Designing an antibody Fv against a bacterial transcriptional regulator

Target, a bacterial transcriptional regulator: MALTSDFKKTIRDRAQNDKSFRQALLIEAVSELLADNLDVAKSLLRDYINATIAFEPLAKKIHKNSKSLQRMFSKSGNPTAESLFSVISVLQEAEGIKLTVSVAH

Starting Fv, numbered sequentially along its heavy (H:) and light (L:) chains: VH: EVQLVESGGGLVQPGGSLRLSCEASEIPLRLQVMNWVRQAPGKGLEWVSIIWPGGKTNYADSVKGRFTISRDNSKNTMYLQMNSLRAEDTAVYYCARLRFVTWRLFWGQGTLVTVSS VL: QSVLTQPPSVSAAPGQKVTISCSGSSSNIGSFVVSWYQQLPGTAPKLLIYDNNKRPSGIPDRFSGSKSGTSATLGITGLQTGDEADYYCGTAGDGFRKTVFGGGTKLTVL

Folding the sequences together gives this model.
Amino acid sequence: MALTSDFKKTIRDRAQNDKSFRQALLIEAVSELLADNLDVAKSLLRDYINATIAFEPLAKKIHKNSKSLQRMFSKSGNPTAESLFSVISVLQEAEGIKLTVSVAH
Amino acid sequence: EVQLVESGGGLVQPGGSLRLSCEASEIPLRLQVMNWVRQAPGKGLEWVSIIWPGGKTNYADSVKGRFTISRDNSKNTMYLQMNSLRAEDTAVYYCARLRFVTWRLFWGQGTLVTVSS
Amino acid sequence: QSVLTQPPSVSAAPGQKVTISCSGSSSNIGSFVVSWYQQLPGTAPKLLIYDNNKRPSGIPDRFSGSKSGTSATLGITGLQTGDEADYYCGTAGDGFRKTVFGGGTKLTVL
């Protein structure tokens, strides 16, 4: 069964219409990557991209094929580190934020 | 370790005001989804308010119009301004950081607010 | 009051197993993931289970969580006297705009 349709719809609707939520969503996606939760991170990034810049313009910005990029972020996809960080760099710029790291023990 | 430390609790009369603070170590609060949650003596947990990284806020109906959540990023501190206090606001107040997609709350130790004549 | 329903108390002997239920609706547990919190007497709540069934680092595997439909369950095996605490379920409400909690369950280890 798909993850709840209400969960996915809620993410999409809020990302389209709420800048504070979009910032939190992007922060959450990167946090999941750092926690080695690639499947969650891909899902969040895909939802963010579809709600904002869309895959075709994004692929153009990072000099990649659009279908290839979409497949990398699909449920079965396995994006390279290069692709992930290129995408994250563009999304930070589009959202007008600069993510930083700090160490917590 | 990441720590959230609340302060500013105390005894106040009905109708009075109080400002609670929550200071975070090791994490920048500007990037966090932060909450206030309270617990009346002998009772359960009650959500009070939330603030998002972009500054958007929401409140429980029981406190809307009387309480204001805010954040000072330069001091890495979140606040809860509580006005028009009532006896039913007596509780331990916790600040809590939320990872909202997987729904993880990380709690401070709390500060006691007593509203009594 | 509490949006999610939990039994007020449960008890069992050391070494035994208990489950604690958390009943909600399609607008909370049915749509969103569930977390569980342990509150030892006189202390703040502590994250025990998140994302329905995941344990944070440091939580032993005798604690488990599950979700089915609009209900969630916390399981505790190998009960110890140190497990006496209040246990709360929590999840998203209003499209992530708030948290909703269960009323709490007092666990007694006899």
């Amino acid at each position: 069964m798909a993850l709840t349709s209400d969960f996915k719809k809620t993410i999409r609707d809020r990302a389209q219409n709420d800048k504070s939520f979009r910032q939190a969503l992007l922060i959450e996606a990167v946090s999941e990557l750092l926690a080695d939760n690639l499947d969650v991170a891909k899902s969040l990034l895909r939802d963010y991209i579809n709600a904002t810049i869309a895959f075709e313009p994004l692929a153009k910005k990072i000099h990649k094929n659009s279908k290839s990029l979409q497949r990398m972020f699909s449920k079965s996809g396995n994006p390279t580190a290069e692709s992930l960080f290129s995408v994250i760099s563009v999304l930070q710029e589009a959202e007008g934020i600069k993510l930083t790291v700090s160490v917590a023990h | 370790e990441v720590q959230l430390v609340e302060s500013g609790g105390g005894l106040v009369q009905p109708g009075g005001s109080l400002r609670l603070s929550c200071e975070a170590s090791e994490i920048p609060l500007r990037l966090q989804v932060m909450n206030w949650v309270r617990q009346a003596p002998g009772k359960g947990l009650e959500w009070v308010s939330i603030i998002w990284p972009g500054g958007k806020t929401n409140y429980a109906d029981s406190v809307k119009g009387r309480f204001t959540i805010s954040r000072d990023n330069s001091k890495n501190t979140m606040y809860l301004q509580m006005n028009s206090l009532r006896a039913e606001d007596t509780a331990v107040y916790y600040c809590a950081r939320l990872r909202f997609v997987t729904w993880r709350l990380f709690w401070g130790q709390g500060t006691l607010v007593t509203v009594s004549s | 009051q509490s949006v999610l329903t939990q039994p007020p108390s449960v008890s069992a002997a050391p070494g035994q197993k208990v489950t604690i239920s958390c009943s909600g609706s399609s607008s909370n547990i049915g749509s969103f993931v569930v977390s569980w919190y342990q509150q030892l007497p006189g202390t703040a709540p502590k994250l025990l289970i998140y994302d329905n069934n995941k344990r944070p680092s440091g939580i032993p595997d005798r604690f488990s969580g599950s979700k089915s439909g609009t209900s969630a369950t916390l399981g505790i095996t190998g009960l110890q006297t140190g497990d006496e605490a209040d246990y709360y379920c929590g999840t998203a409400g209003d499209g992530f705009r708030k948290t909703v909690f269960g009323g709490g369950t007092k666990l007694t280890v006899l």

All structures and effects on binding were computed, not measured in experiments.

1. The first design combined H:K56L and L:R97Q. H:K56 had formed a salt bridge with the target's D18 and a backbone hydrogen bond to S20, while L:R97 lay against R14 despite their like charges. In predicted binding, the pair was a large step backward from the starting design. Leucine kept the backbone bond but lost the salt bridge, and glutamine only grazed R14. Either loss may have outweighed any relief from charge repulsion.

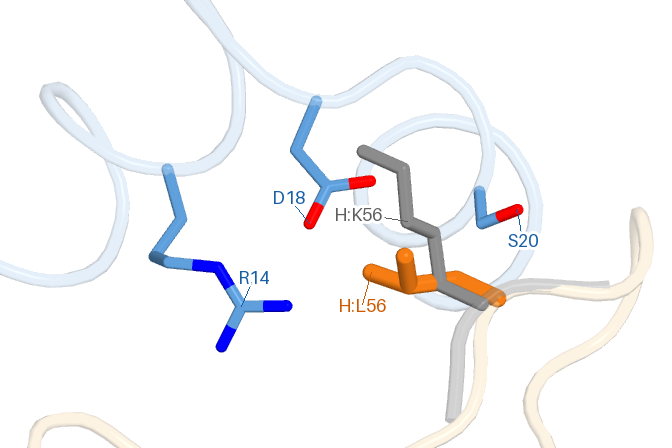
H:K56L near the target's R14, D18 and S20, with the old side chain gray, the new one orange and target residues blue. Dashes in these pictures mark polar contacts in a single prediction; some don't hold up in repeat predictions, and the text doesn't count them.

2. Next came H:R99L and H:F100I in CDR-H3. The arginine had made salt bridges with E28 and E32, and the phenylalanine rested on F21, A24, L25 and E28. Carrying both swaps, the binder was predicted to interact far more weakly than the starting design. No reliable pose emerged, plausibly because charge pairing and aromatic packing disappeared together.

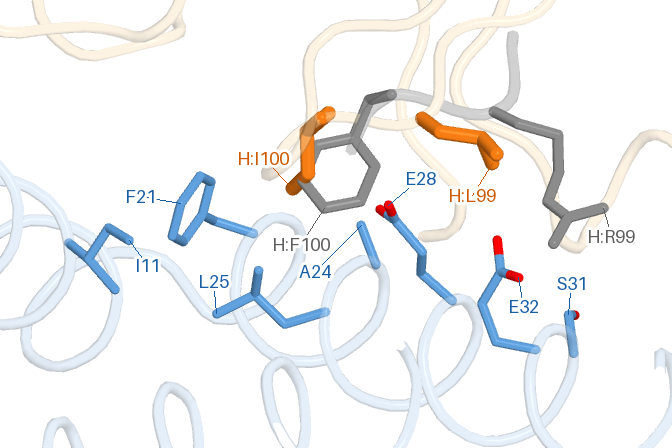
H:R99L and H:F100I near the target's F21, A24, L25, E28 and E32.

3. L:G30L replaced a CDR-L1 glycine that only brushed T4. Computed binding stayed about level with the starting design, and the swap was not kept. Leucine scarcely reached T4 either, suggesting that this position lay too far out to matter.

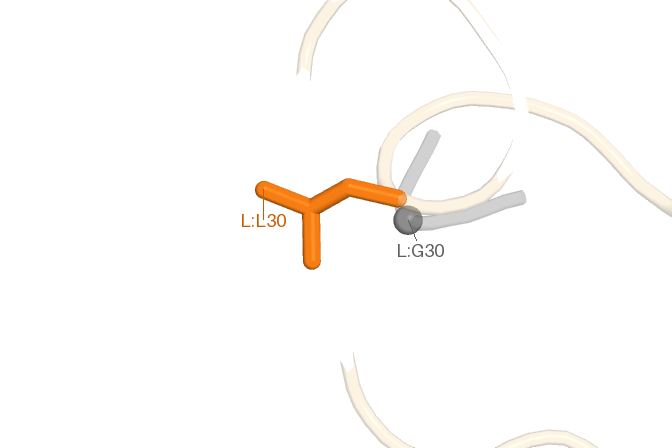
L:G30L, with no target residue near enough to draw.

4. H:L31Q changed a CDR-H1 leucine that sat against I27. In predicted binding, this was an improvement, and it became the best design so far. Glutamine still covered I27 and added hydrogen bonds to the side chain and backbone of T100, while L:D51 picked up M1. The amide probably suited this boundary between a hydrophobic helix face and a polar loop.

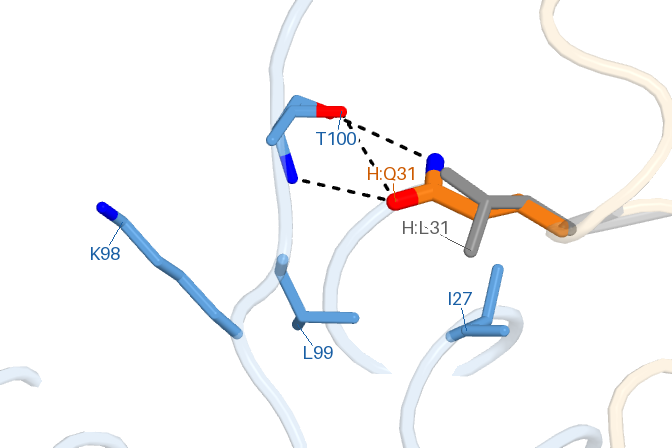
H:L31Q beside the target's I27 and T100.

5. This design paired H:F100W with L:S31I. H:F100 had occupied the patch around F21, A24, L25 and E28, and L:S31 made a backbone hydrogen bond to T4. The modelled interaction was stronger than that of the best design so far, and both swaps were carried forward. Tryptophan kept the old contacts, reached I11 and hydrogen-bonded to the backbone of A24. Isoleucine traded the T4 bond for contact with D6, and H:W52 gained R14. The larger ring may have filled the patch better, though the swaps were not tested separately.

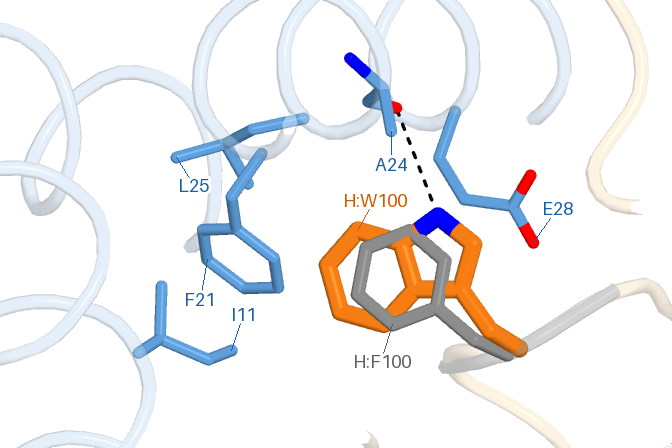
H:F100W among the target's I11, F21, A24, L25 and E28.

6. H:P53D and L:R97W replaced a CDR-H2 proline lying on A24 and I27 and the arginine alongside R14. Predicted binding fell far below the best design so far. Both new residues kept those partners, but H:G54 lost its backbone bond to Q23, H:W100 its bond to A24, and H:E26 its contact with A104. A carboxylate against nonpolar side chains was probably costly, although the new tryptophan may have shared the blame.

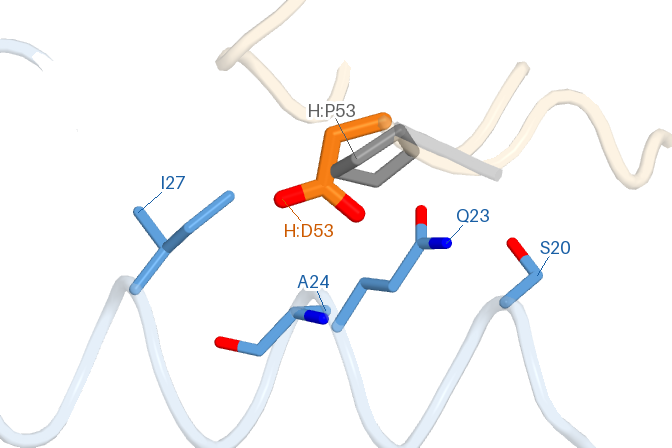
H:P53D near the target's S20, Q23, A24 and I27.

7. H:Q31Y, H:P53L, H:G55S and L:D51E came together. H:Q31 had touched I27 and bonded to T100, H:P53 lay on A24 and I27, H:G55 made a backbone bond to S20, and L:D51 touched M1. In computed binding, the set was a step backward from the best design so far. Tyrosine kept only I27, leucine shifted from I27 toward Q23, serine had no lasting contact, and glutamate bonded to N37. Losing the bonds to T100 and S20 may have outweighed the gains.

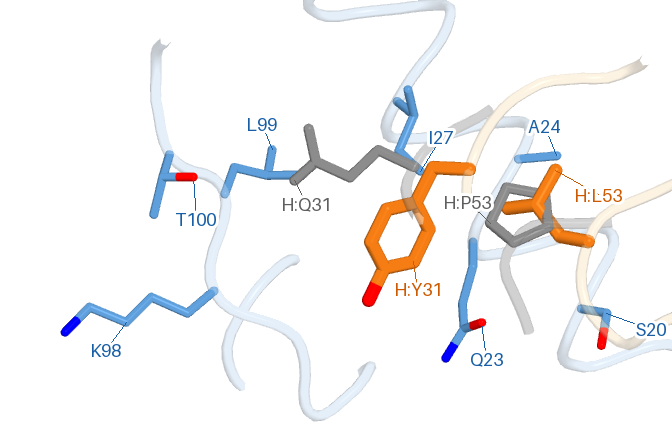
H:P53L and H:Q31Y near the target's Q23, A24, I27 and T100.

8. The next design carried H:T102F, H:R104K, L:F32Y and L:G95Q. H:T102 had only skimmed M1 and E32, and H:R104 by then had no stable partner. L:F32 lay on F7 and T10, and L:G95 made a backbone bond to R14. The predicted interaction was stronger, making this the best design so far, with all the swaps retained. Phenylalanine reached V40, and glutamine kept the backbone bond while settling against T10 and R14. Lysine remained unengaged, tyrosine kept only T10, and the H:Q31 bond to T100 and L:I31 contact with D6 faded. Larger side chains at H:102 and L:95 plausibly supplied the gain, but neither was isolated.

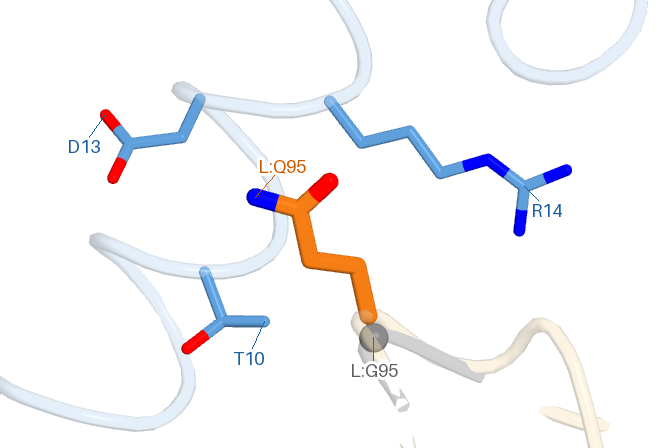
L:G95Q beside the target's T10, D13 and R14.

9. H:Q31F and H:W52H replaced a glutamine now only grazing I27 and T100, and a tryptophan resting on R14, F21 and A24. Modelled binding dropped sharply against the best design so far. Phenylalanine did settle on I27, but histidine made only glancing contacts and lost F21. Its smaller, more polar ring probably could not cover the same surface.

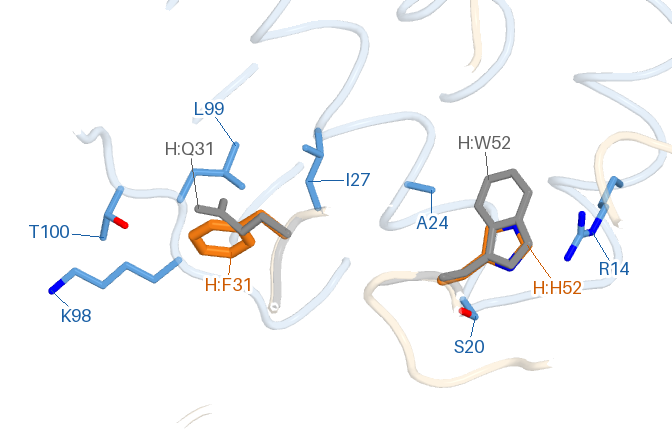
H:W52H and H:Q31F near the target's R14, S20, A24, I27 and T100.

10. L:D51N was combined with L:F96L. The aspartate had only brushed M1 and A2, whereas the CDR-L3 phenylalanine nestled among F7, T10, I11 and F21. In predicted binding, this was a step backward from the best design so far. Asparagine stayed peripheral. Leucine gained a backbone bond to R14 but no longer reached I11, and H:W52 and L:Q95 lost their packing on R14. An underfilled hydrophobic pocket seemed the likeliest cause.

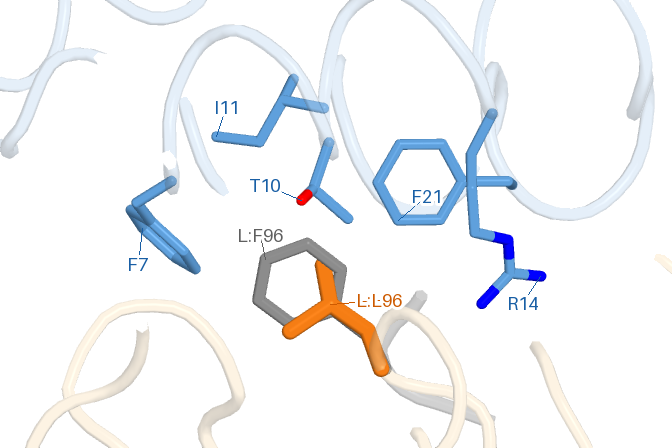
L:F96L among the target's F7, T10, I11, R14 and F21.

11. This design introduced H:K56L, L:I31Y, L:F96Q and L:R97S. H:K56 had bonded to S20 through the backbone, L:I31 skimmed T4, D6, F7 and T10, L:F96 filled its pocket, and L:R97 lay along R14. The computed interaction was far weaker than that of the best design so far, and no dependable pose was found. A polar amide in the hydrophobic pocket was one suspect among several.

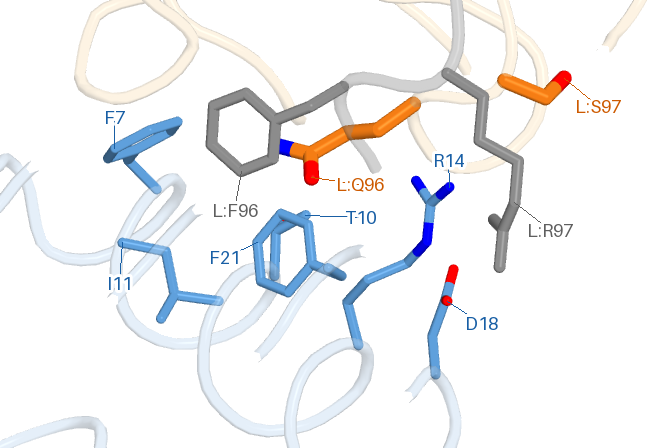
L:F96Q and L:R97S near the target's F7, T10, I11, R14 and F21.

12. H:W52E, H:K56N, H:W100K and L:Q95D changed both tryptophans over F21 and A24, the lysine bonded to S20, and the glutamine on T10 and R14. Predicted binding went far down from the best design so far. The binder adopted a different pose, in which H:K100 bonded to S20 and touched F21 and A24, while the other new residues held no lasting contact. Charged groups were probably poor substitutes for rings on this largely nonpolar surface.

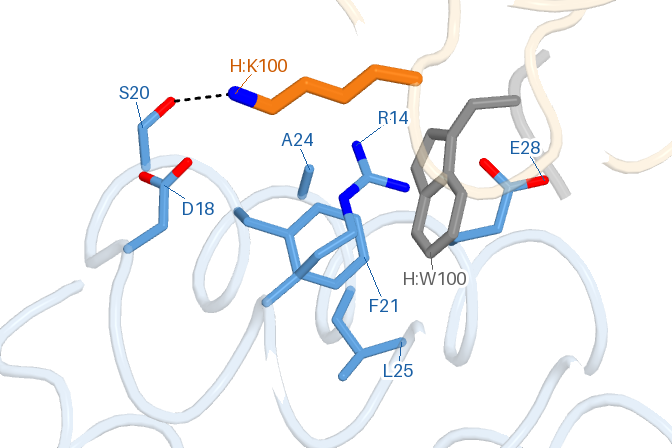
H:W100K near the target's S20, F21, A24, L25 and E28.

13. L:Y32R alone replaced the CDR-L1 tyrosine resting on T10. In modelled binding, it was a large step backward from the best design so far. Arginine made a salt bridge with D6, but L:Q95 lost its packing on T10 and R14, and L:F96 lost I11. The ring had perhaps braced CDR-L3 against the target, a role that an exposed charge pair could not replace.

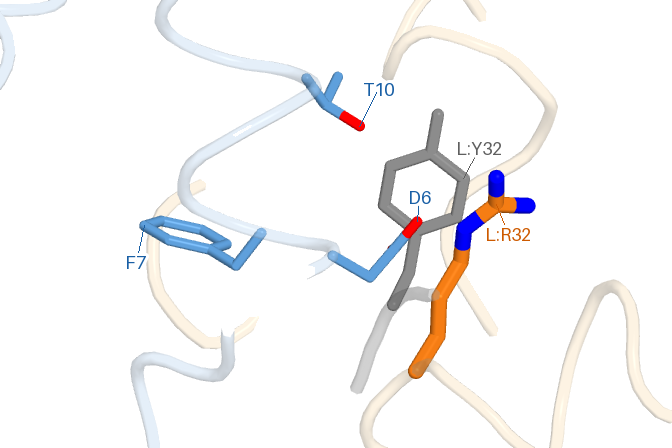
L:Y32R beside the target's D6, F7 and T10.

14. H:E26P, H:R99E, L:Q95L and L:F96R were made together. H:E26 had touched A104 and bonded to the backbone of H105, H:R99 paired with E28 and E32, L:Q95 lay on T10 and R14, and L:F96 sat in its pocket. The binder was predicted to interact far more weakly than the best design so far, and its placement was uncertain. Glutamate facing acidic residues and arginine in a hydrophobic pocket were both plausible causes.

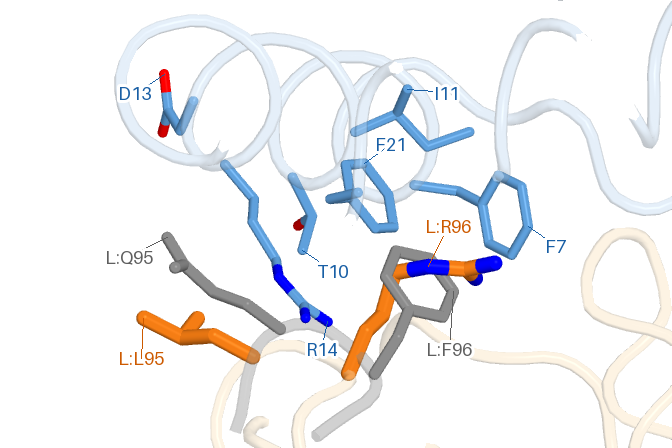
L:F96R and L:Q95L laid onto the earlier design's pose, near the target's F7, T10, I11, R14 and F21.

15. H:V101T and L:F96Y each introduced a hydroxyl. The valine had contacted F7, E28 and L44, and the phenylalanine F7, T10, I11 and F21. Computed binding fell steeply relative to the best design so far. Threonine bonded to E28 but lost F7, tyrosine kept all the old partners, and polar contacts appeared elsewhere. The contacts did not explain so large a drop, though burying hydroxyls may have been costly.

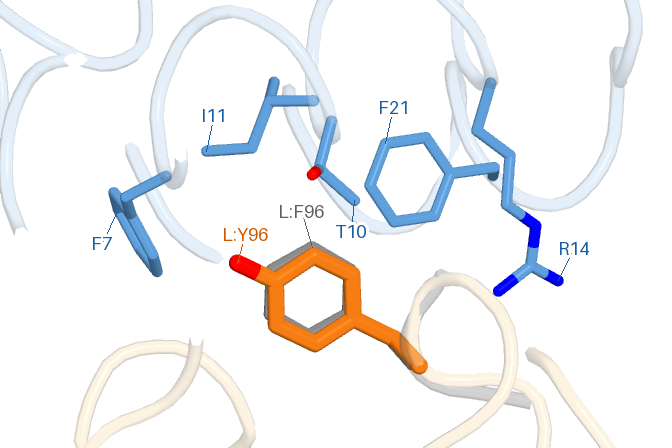
L:F96Y among the target's F7, T10, I11, R14 and F21.

16. L:F96L was then made alone, replacing the ring among F7, T10, I11 and F21. In predicted binding, it was a large step backward from the best design so far. As in design 10, leucine gained a backbone bond to R14 but missed I11, and its neighbours' packing on R14 loosened. This supported the idea that the pocket needed the full ring, though why the drop was milder alongside L:D51N remained unclear.

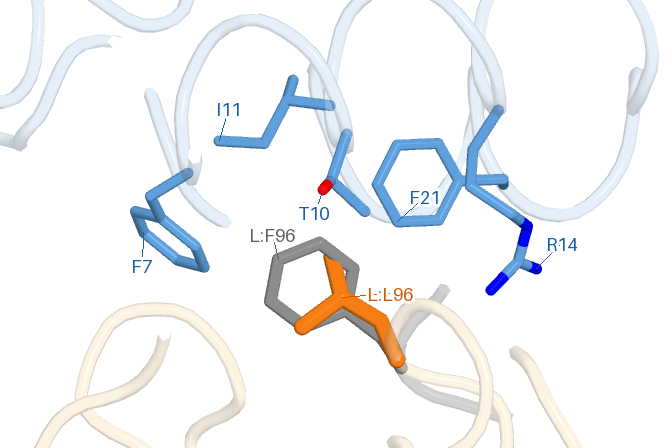
L:F96L as a single swap, near the target's F7, T10, I11, R14 and F21.

17. H:F102Y changed the phenylalanine lying on V40. The modelled interaction roughly matched that of the best design so far, and the swap was not kept. Tyrosine left V40 for M1 and E32, hydrogen-bonding to the latter, apparently an even trade.

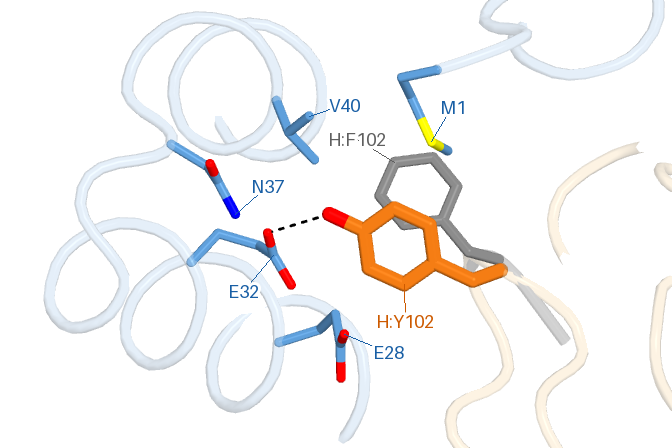
H:F102Y near the target's M1, E32 and V40.

The best overall was design 8, which had a confidently modelled interface and was predicted to bind far better than the start. It carried H:L31Q, H:F100W, H:T102F, H:R104K, L:S31I, L:F32Y and L:G95Q.

Final sequence: VH: EVQLVESGGGLVQPGGSLRLSCEASEIPLRQQVMNWVRQAPGKGLEWVSIIWPGGKTNYADSVKGRFTISRDNSKNTMYLQMNSLRAEDTAVYYCARLRWVFWKLFWGQGTLVTVSS VL: QSVLTQPPSVSAAPGQKVTISCSGSSSNIGIYVVSWYQQLPGTAPKLLIYDNNKRPSGIPDRFSGSKSGTSATLGITGLQTGDEADYYCGTAGDQFRKTVFGGGTKLTVL

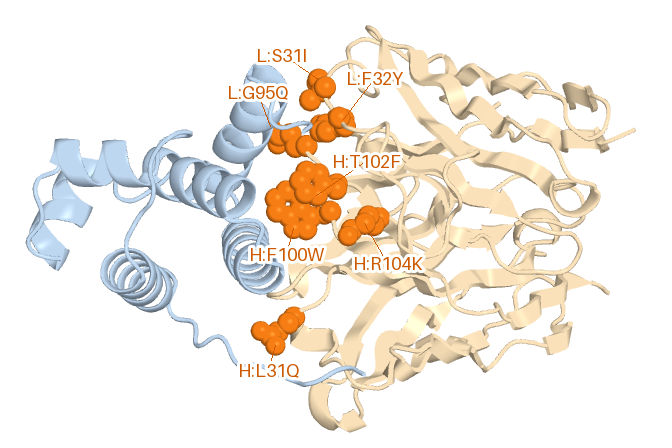
The final complex, with the target pale blue, the binder pale orange and side chains differing from the start as orange spheres.

The predictions favored large rings over the target's hydrophobic helix faces: phenylalanine at L:96 among F7, T10, I11 and F21, and tryptophans at H:52 and H:100 over F21 and A24, flanked by nonpolar H:P53 and H:V101. Around that core, the favored design had H:R99 pairing with E28 and E32, H:K56 near D18 and S20, and L:Q95 and L:R97 along R14. An aromatic residue suited L:32, glutamine improved on leucine at H:31, and H:102 accepted phenylalanine or tyrosine. Single swaps argued against shrinking L:F96 or putting arginine at L:32. Combined swaps argued, less directly, against adding charges or hydroxyls to the core or removing H:R99. New hydrogen bonds and salt bridges did not appear to make up for lost hydrophobic packing.